Side-chain changes in a minibinder against a Bacillota toxin

The surface that this binder covered was a patch of short helices and loops on a toxin from Bacillota. It was rich in aspartate and glutamate, with a few basic residues and a cluster of methionine, proline, tyrosine and leucine.

The target sequence, possibly a single domain of the toxin, was: MEELKMFLEKGDFNIDTDFILIRKNKKDDMEHSTPYTLLDLDYDIEDVVDRLKELTVEEYSETKIDKDDLDPPLLFVFGKNINRKLIYIKLKIKGDQKRHVLCVSFHYAKDKMKFPYA

The starting minibinder, 91 residues long, was: SDEATLARLVFKLAFNLGGNPRRKSNILAGVEYLGEEIDESSSVGRKLQRILNLIREEAEKDFASDEEQLEGFRRVKVKVEKIKKEILKEL

A model of the two together, with the target as the first chain:
């Protein structure tokens, strides 16, 4: 958990090389998709990265196994309140030589979230 | 409805582009997402696509500065407000 925070806080973090955001569409649940959420928040990729740099241990929710990509197998889930709405954030650190943060989800939470360290 | 929700997002995109400069790819990602969701079989849907086309055409221009981008989208917003008025009568 703290390894992710240390990566985000490194002094040489570069959005163009160190960050990828997945913009997955959800046909059946538009209001809980990343593209919808970014438009509704009026967020660009820089805004997303800024919010990830602000993540705290209290905002950590759970660790999940990434069934679609086992390298690495673990996804870290956070919940962050933005404009009084809970945002579901799911990410991993990928890569061997050129490491980057892969943000798989950045969207309004569909369900209640649990925060074991809050 | 889904159409009313999509209309709100289209209007929000158009309004916000005149306020903060943005990367072309971020603008076009939003246009592409909304364009895929809008159903052109309805009058409202077709008008929403007209708005998206105005935004796309402006975003594809080469801007010499952030201020030129903002001015371009402020002019687009003026055109959008007329179409928005028509849409709101139908919703």
């Amino acid at each position: 958990m703290e390894e992710l925070k240390m990566f985000l806080e490194k002094g040489d973090f570069n959005i163009d090389t160190d960050f990828i955001l997945i913009r997955k569409n959800k046909k059946d649940d538009m209001e809980h998709s990343t593209p919808y959420t970014l438009l509704d928040l009026d967020y660009d990729i820089e805004d997303v990265v800024d919010r990830l740099k602000e993540l705290t241990v209290e905002e950590y929710s759970e660790t999940k196994i990434d069934k679609d990509d086992l390298d690495p197998p673990l996804l870290f889930v956070f919940g962050k309140n933005i404009n009084r709405k809970l945002i579901y954030i799911k990410l991993k650190i990928k890569g061997d030589q050129k490491r980057h943060v892969l943000c798989v989800s950045f969207h309004y939470a569909k369900d209640k979230m649990k925060f074991p360290y809050a | 409805s889904d159409e009313a929700t999509l209309a709100r997002l289209v209007f929000k995109l158009a309004f916000n582009l005149g306020g903060n400069p943005r990367r072309k790819s971020n603008i076009l990602a939003g246009v592409e997402y909304l364009g895929e969701e809008i159903d052109e079989s309805s009058s409202v849907g077709r008008k929403l696509q007209r708005i998206l086309n105005l935004i796309r055409e402006e975003a594809e221009k080469d801007f010499a500065s952030d201020e030129e981008q903002l001015e371009g989208f402020r002019r687009v917003k003026v055109k959008v407000e007329k179409i928005k008025k028509e849409i709101l009568k139908e919703l």

The binder's first helix lay against target M30, Y36, D40 and D42. The following loop reached target D16, D42, D44 and E46, and the second helix ran past target R23, N25, P35 and L39. Each mutant was made from the running best, initially the starting design, and compared with it. All structures and binding effects here were computed and should not be taken as experimental results.

For the binder carrying N16K/R22N, predicted association with the target was strongly disfavored relative to the running best. Binder N16 had rested against target D42, while binder R22 had formed salt bridges with target D42 and D44. The mutant could not be placed reliably. Losing the arginine's charge pairing was a plausible cause, although the changes were not tested separately.

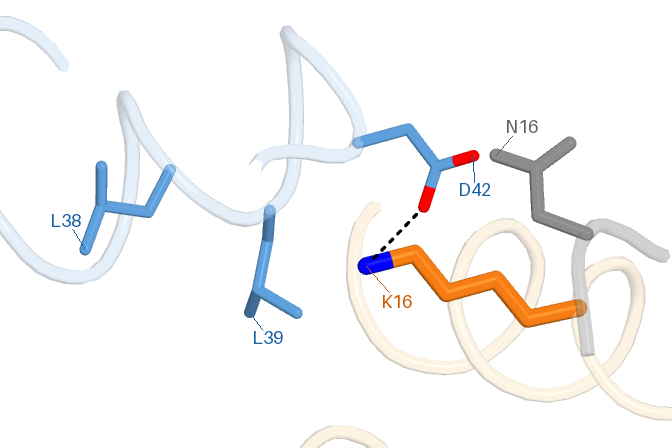
N16K is shown near target L38, L39 and D42, with the old side chain gray, the new one orange and target residues blue. The close-ups each come from a single predicted structure, whose polar contacts are dashed; the discussion ignores those that don't recur across predictions.

Given Y33V, predicted binding dropped sharply. Binder Y33, on the second helix, had lain against target N25, P35, Y36 and L39, and with valine no dependable pose emerged. Valine is short and branches close to the backbone, so it probably could not cover the surface that the ring had spanned.

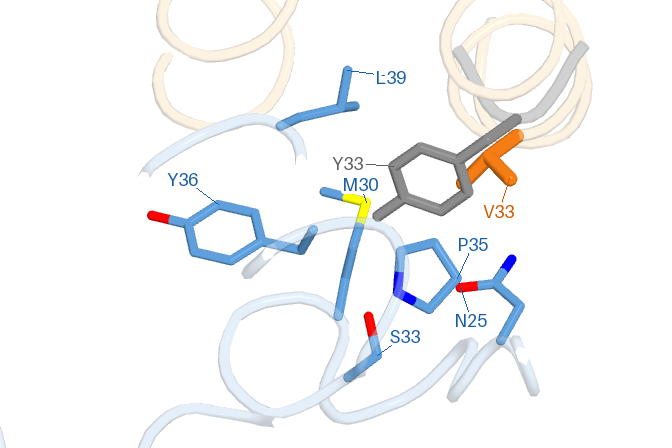
Y33V is shown with target N25, M30, P35, Y36 and L39.

The L9I/Y33F mutant was modelled as affinity-reducing. Binder L9, on the first helix, had touched target Y36 and D40, next to the patch covered by binder Y33. Both changes thus altered the surroundings of target Y36, but the mutant's placement was uncertain, and this comparison alone could not assign the loss to either.

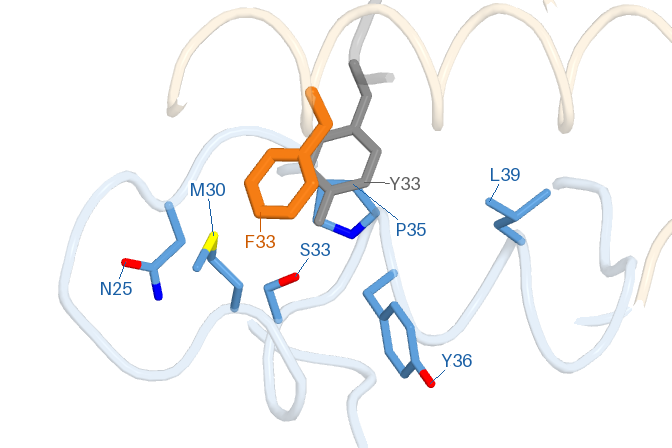
Y33F is shown among target N25, M30, P35, Y36 and L39.

With Y33F alone, predicted association was favored over the running best. Phenylalanine kept the tyrosine's contacts and added target M30, which binder E37 now touched as well. Removing the hydroxyl probably suited this largely nonpolar patch. The result also pointed to L9I as the liability in the previous mutant, perhaps because isoleucine branches differently from leucine. Y33F was carried forward.

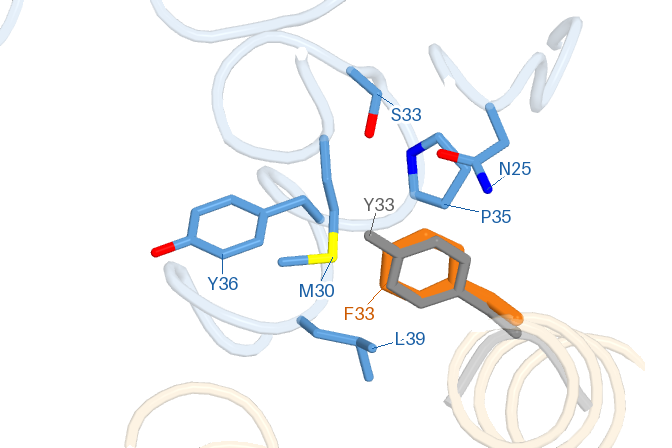
Y33F is shown against target N25, M30, P35, Y36 and L39.

With R22M/A29K, computed binding fell steeply. Binder R22 had paired with target D42, D44 and D47, whereas methionine merely leaned on D42. Binder A29 had fitted against target R23, and lysine put a like charge beside that arginine. The binder shifted, and its R8 lost target Y36 and D40. Lost attraction and added repulsion probably both contributed.

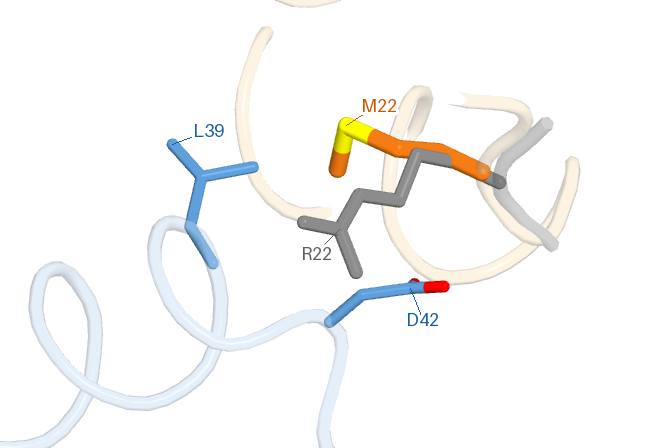
R22M is shown near target L39 and D42, with the old binder laid onto the new pose.

N26K was predicted to be an affinity-reducing change. Binder N26, on the second helix, had hydrogen-bonded to target R23. Lysine instead lay along target D42, Y43 and D44 and made a salt bridge with D42, while binder R22 lost its bonds to that residue. The new charge seemed to displace an existing partner, which shows why an added salt bridge need not be a net gain.

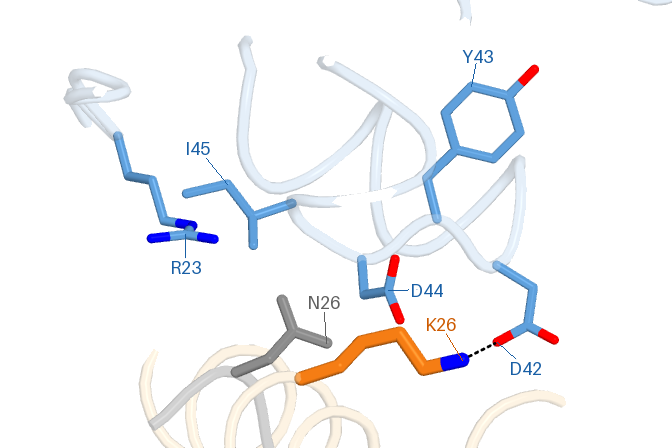
N26K is shown with target R23, D42, Y43 and D44.

For the binder carrying R23K/L34V, modelled association was heavily disfavored. Binder R23, in the loop, had bridged target D16 and E46, and binder L34 had touched target L39. No reliable pose was found. Lysine keeps the charge but lacks arginine's broad hydrogen-bonding tip, and valine has less reach than leucine, so either change could have been responsible.

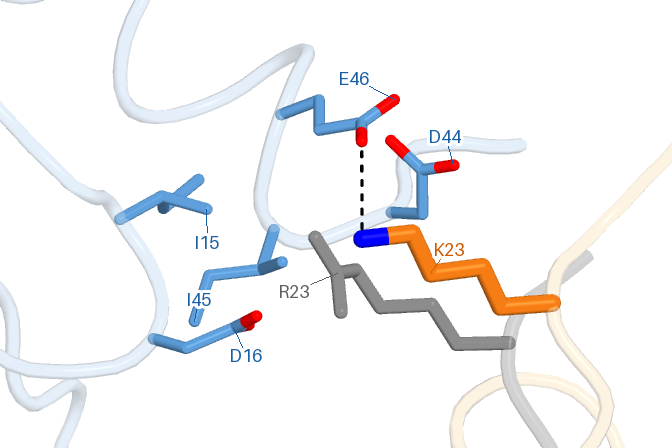
Binder R23K is shown near target D16, D44, I45 and E46.

Given K12N/F33Y, expected binding dropped greatly. Binder K12 had donated a hydrogen bond to the backbone of target D40, and the mutant had no trustworthy placement. F33Y undid the earlier gain, but the starting design had held a pose with tyrosine. That implicated K12N, whose shorter, neutral side chain may have failed to reach the target.

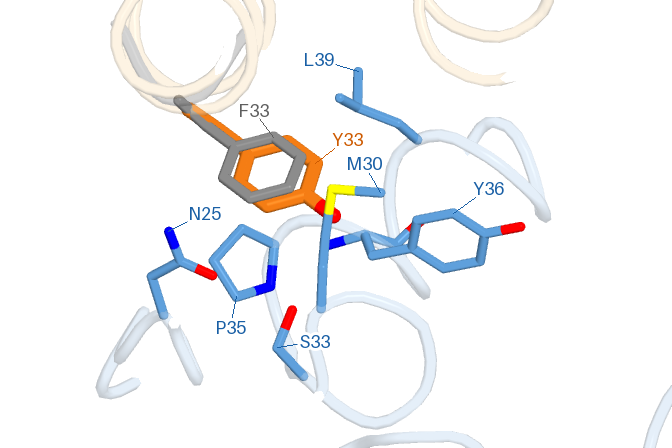
F33Y is shown near target M30, P35, Y36 and L39, with the mutant laid onto the earlier design's pose.

The N16D/L34I mutant was computed to be strongly affinity-reducing. Binder N16 had hydrogen-bonded to target D42, and binder L34 had rested on target L39. Aspartate would bring a negative charge up to D42, making repulsion a reasonable explanation. With no convincing pose to inspect, however, a poor fit of isoleucine remained possible too.

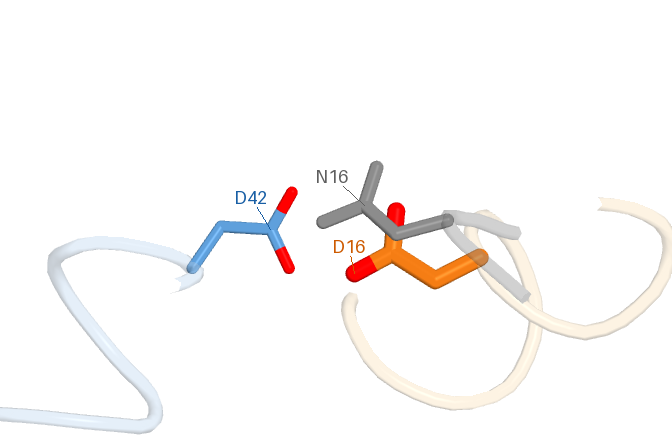
N16D is shown beside target D42.

With N26H, predicted association was disfavored relative to the running best. Histidine gave up the hydrogen bond to target R23 for bonds to target D42 and the backbone of Y43. As with lysine at this position, binder R22 lost its hold on target D42. Larger residues here appeared to compete with the neighboring loop.

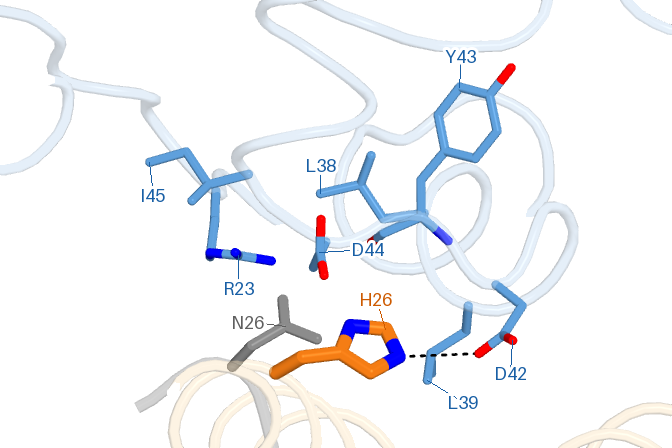
N26H is shown with target R23, D42, Y43 and D44.

Modelled binding fell sharply with R23S/F33Y, and the complex could not be positioned with confidence. Serine had neither the charge nor the length to replace the salt bridges from binder R23 to target D16 and E46. Because this mutant differed from the starting design only by R23S, the loss of a pose suggested that this arginine anchored the loop.

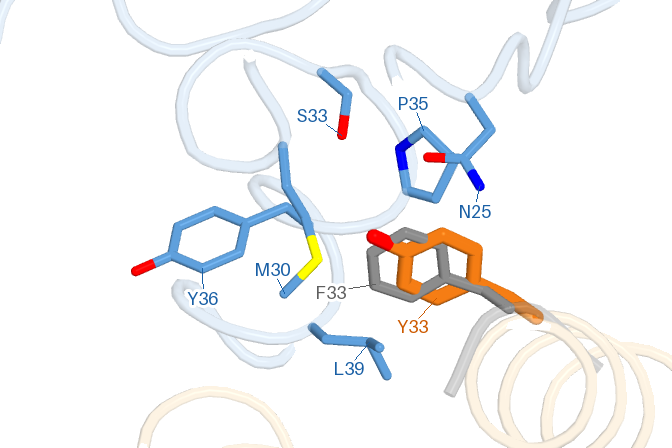
F33Y is shown among target N25, M30, P35, Y36 and L39.

R8M was an affinity-reducing change in the predictions. On the first helix, binder R8 had made a hydrogen bond to target Y36 and a salt bridge with target D40. Methionine made no lasting contact, and binder L9 also slipped off D40. The position evidently called for a polar, charged tip as well as length.

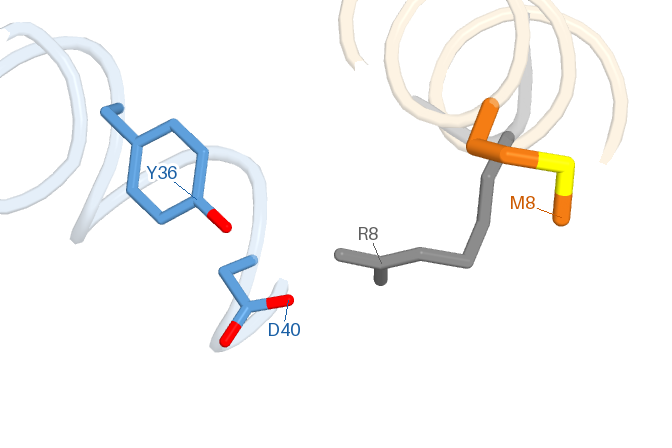
R8M is shown with target Y36 and D40.

For the binder carrying N20R, computed association was strongly favored over the running best. Binder N20, in the loop, had made no consistent contact. Arginine reached target D44 and D47 with salt bridges and hydrogen-bonded to the backbone of D42. Binder R22 ceded some of those interactions, but binder N26 gained hydrogen bonds to target E46 and the backbone of I45. The acidic stretch apparently had room for another positive charge arriving from this position. N20R was kept.

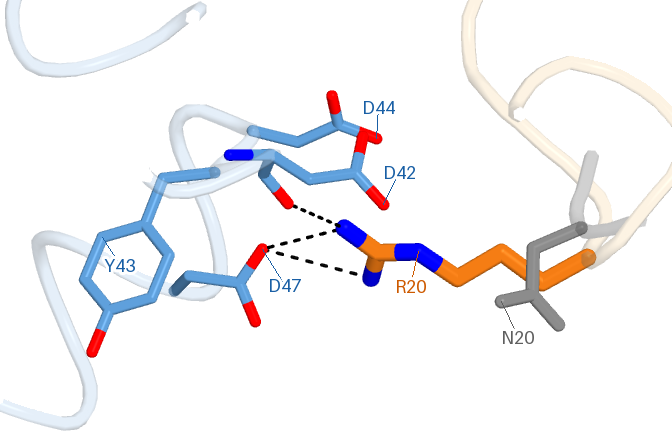
N20R is shown with target D42, Y43, D44 and D47.

Given N26D/E37N, predicted binding rose. Binder D26 formed a salt bridge with target R23 and kept the backbone bond to target I45, despite sitting near the like charge of target D44. Binder N37 retained target N25 and M30 but lost the glutamate's salt bridge with K27, while binder E36 gained a hydrogen bond to target N25. The new charge pair may have outweighed the costs, though neither change was isolated. Both were carried forward.

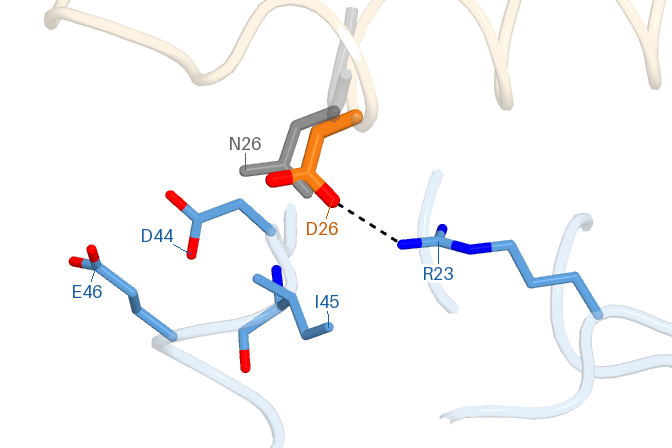
N26D is shown with target R23, D44, I45 and E46.

R50E was modelled as an affinity-neutral change. This position on the binder's third helix had no steady contact with the target before or after, which probably explained why even a charge reversal was tolerated. Binder T5 picked up a contact with target Y36, but the running best stayed as it was.

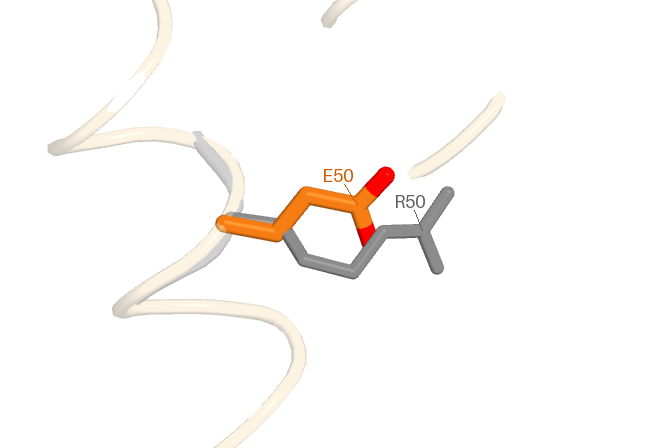
R50E is shown, with no target residue close enough to draw.

With D26S/E57A, predicted association was disfavored. Serine hydrogen-bonded to target D44 but gave up the aspartate's links to target R23 and I45, and binder R20 lost its salt bridge with D44. Binder position 57, on the third helix, did not engage the target in either form, so D26S was the likelier cause.

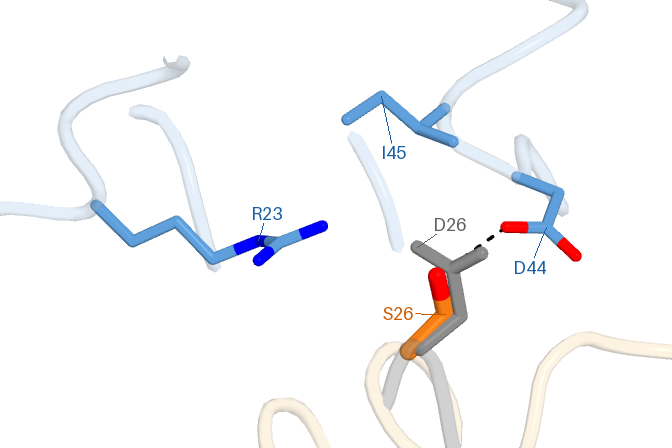
D26S is shown with target R23, D44 and I45.

Computed binding dropped steeply with A29I/L34M. Binder I29 still touched target R23 and binder M34 still touched target L39, but binder D26 lost its packing and backbone hydrogen bond with target I45. The altered side chains may have kept the second helix from seating closely, although these modest contact differences did not fully explain so large a loss.

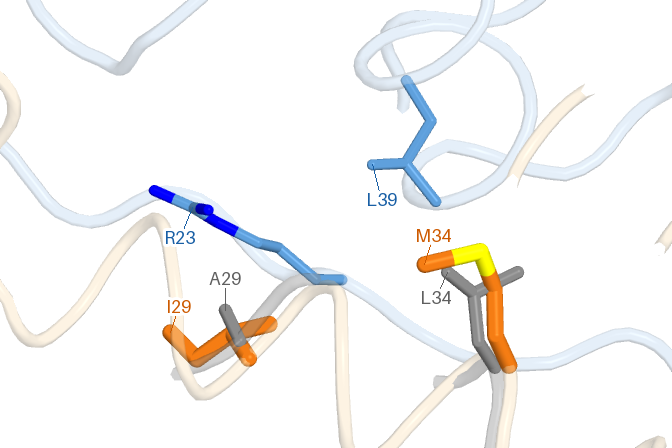
A29I and L34M are shown with target R23 and L39.

The E36D/V44I mutant was predicted to be affinity-neutral. Binder position 36 traded a hydrogen bond to target N25 for a backbone hydrogen bond to target K27, apparently an even exchange. Binder position 44, on the third helix, had no stable target contact with either side chain. Neither change was kept.

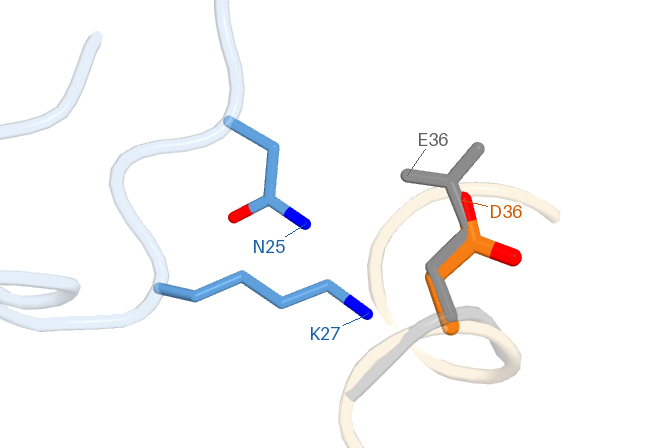
E36D is shown with target N25 and K27.

For the binder carrying R20K/F33H, modelled association was strongly disfavored. Binder K20 preserved the salt bridges with target D44 and D47 but lost the backbone bond to D42. Binder H33 hydrogen-bonded to target N25 and no longer reached L39, while binder N37 lost its own bond to N25. A smaller, more polar ring probably suited the patch poorly, but the lysine may have shared the blame.

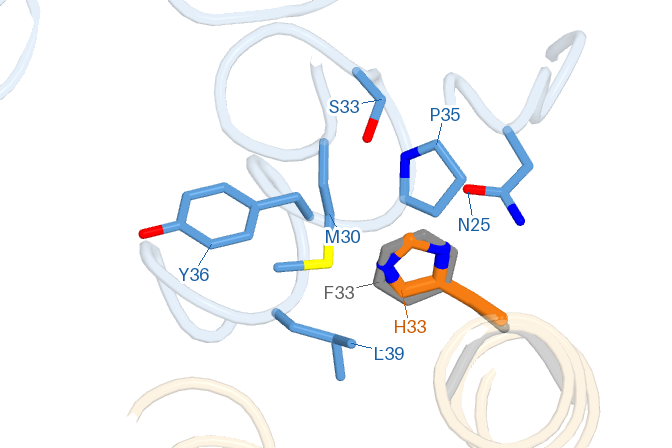
F33H is shown among target N25, M30, P35, Y36 and L39.

The best design overall carried N20R/N26D/Y33F/E37N. It was predicted to bind far better than the starting design, and its interface was modelled with confidence.

Its sequence was: SDEATLARLVFKLAFNLGGRPRRKSDILAGVEFLGENIDESSSVGRKLQRILNLIREEAEKDFASDEEQLEGFRRVKVKVEKIKKEILKEL

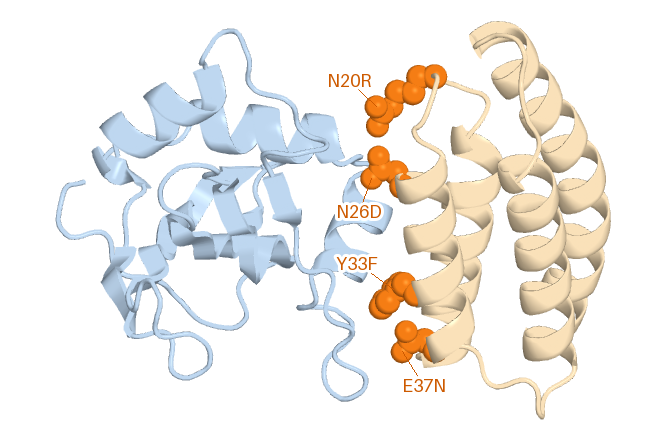
The final complex is shown with the target pale blue, the binder pale orange and the side chains that differ from the start as orange spheres.

Against this target, the predictions favored a binder loop rich in arginine, with R20, R22 and R23 facing the acidic target residues D16, D42, D44, E46 and D47. On the first helix they favored binder R8 and K12 at target D40, leucine at position 9, and a neutral N16 beside target D42.

On the binder's second helix, the predictions preferred phenylalanine at position 33 to cover target M30, P35, Y36 and L39, with leucine retained at 34. Opposite target R23, the best design had aspartate at 26 and a small alanine at 29. Asparagine at binder position 37 met target N25, though it was assessed only together with the aspartate.

The predictions argued against valine at binder position 33, lysine or histidine at 26, isoleucine at 9, and removing the charge at 8, 12 or 23. Paired changes also cast doubt on larger residues at 29, charged residues at 16, replacements for R22 or L34, and lysine in place of binder R20 or R23. The third helix offered no evident gain at the positions tried.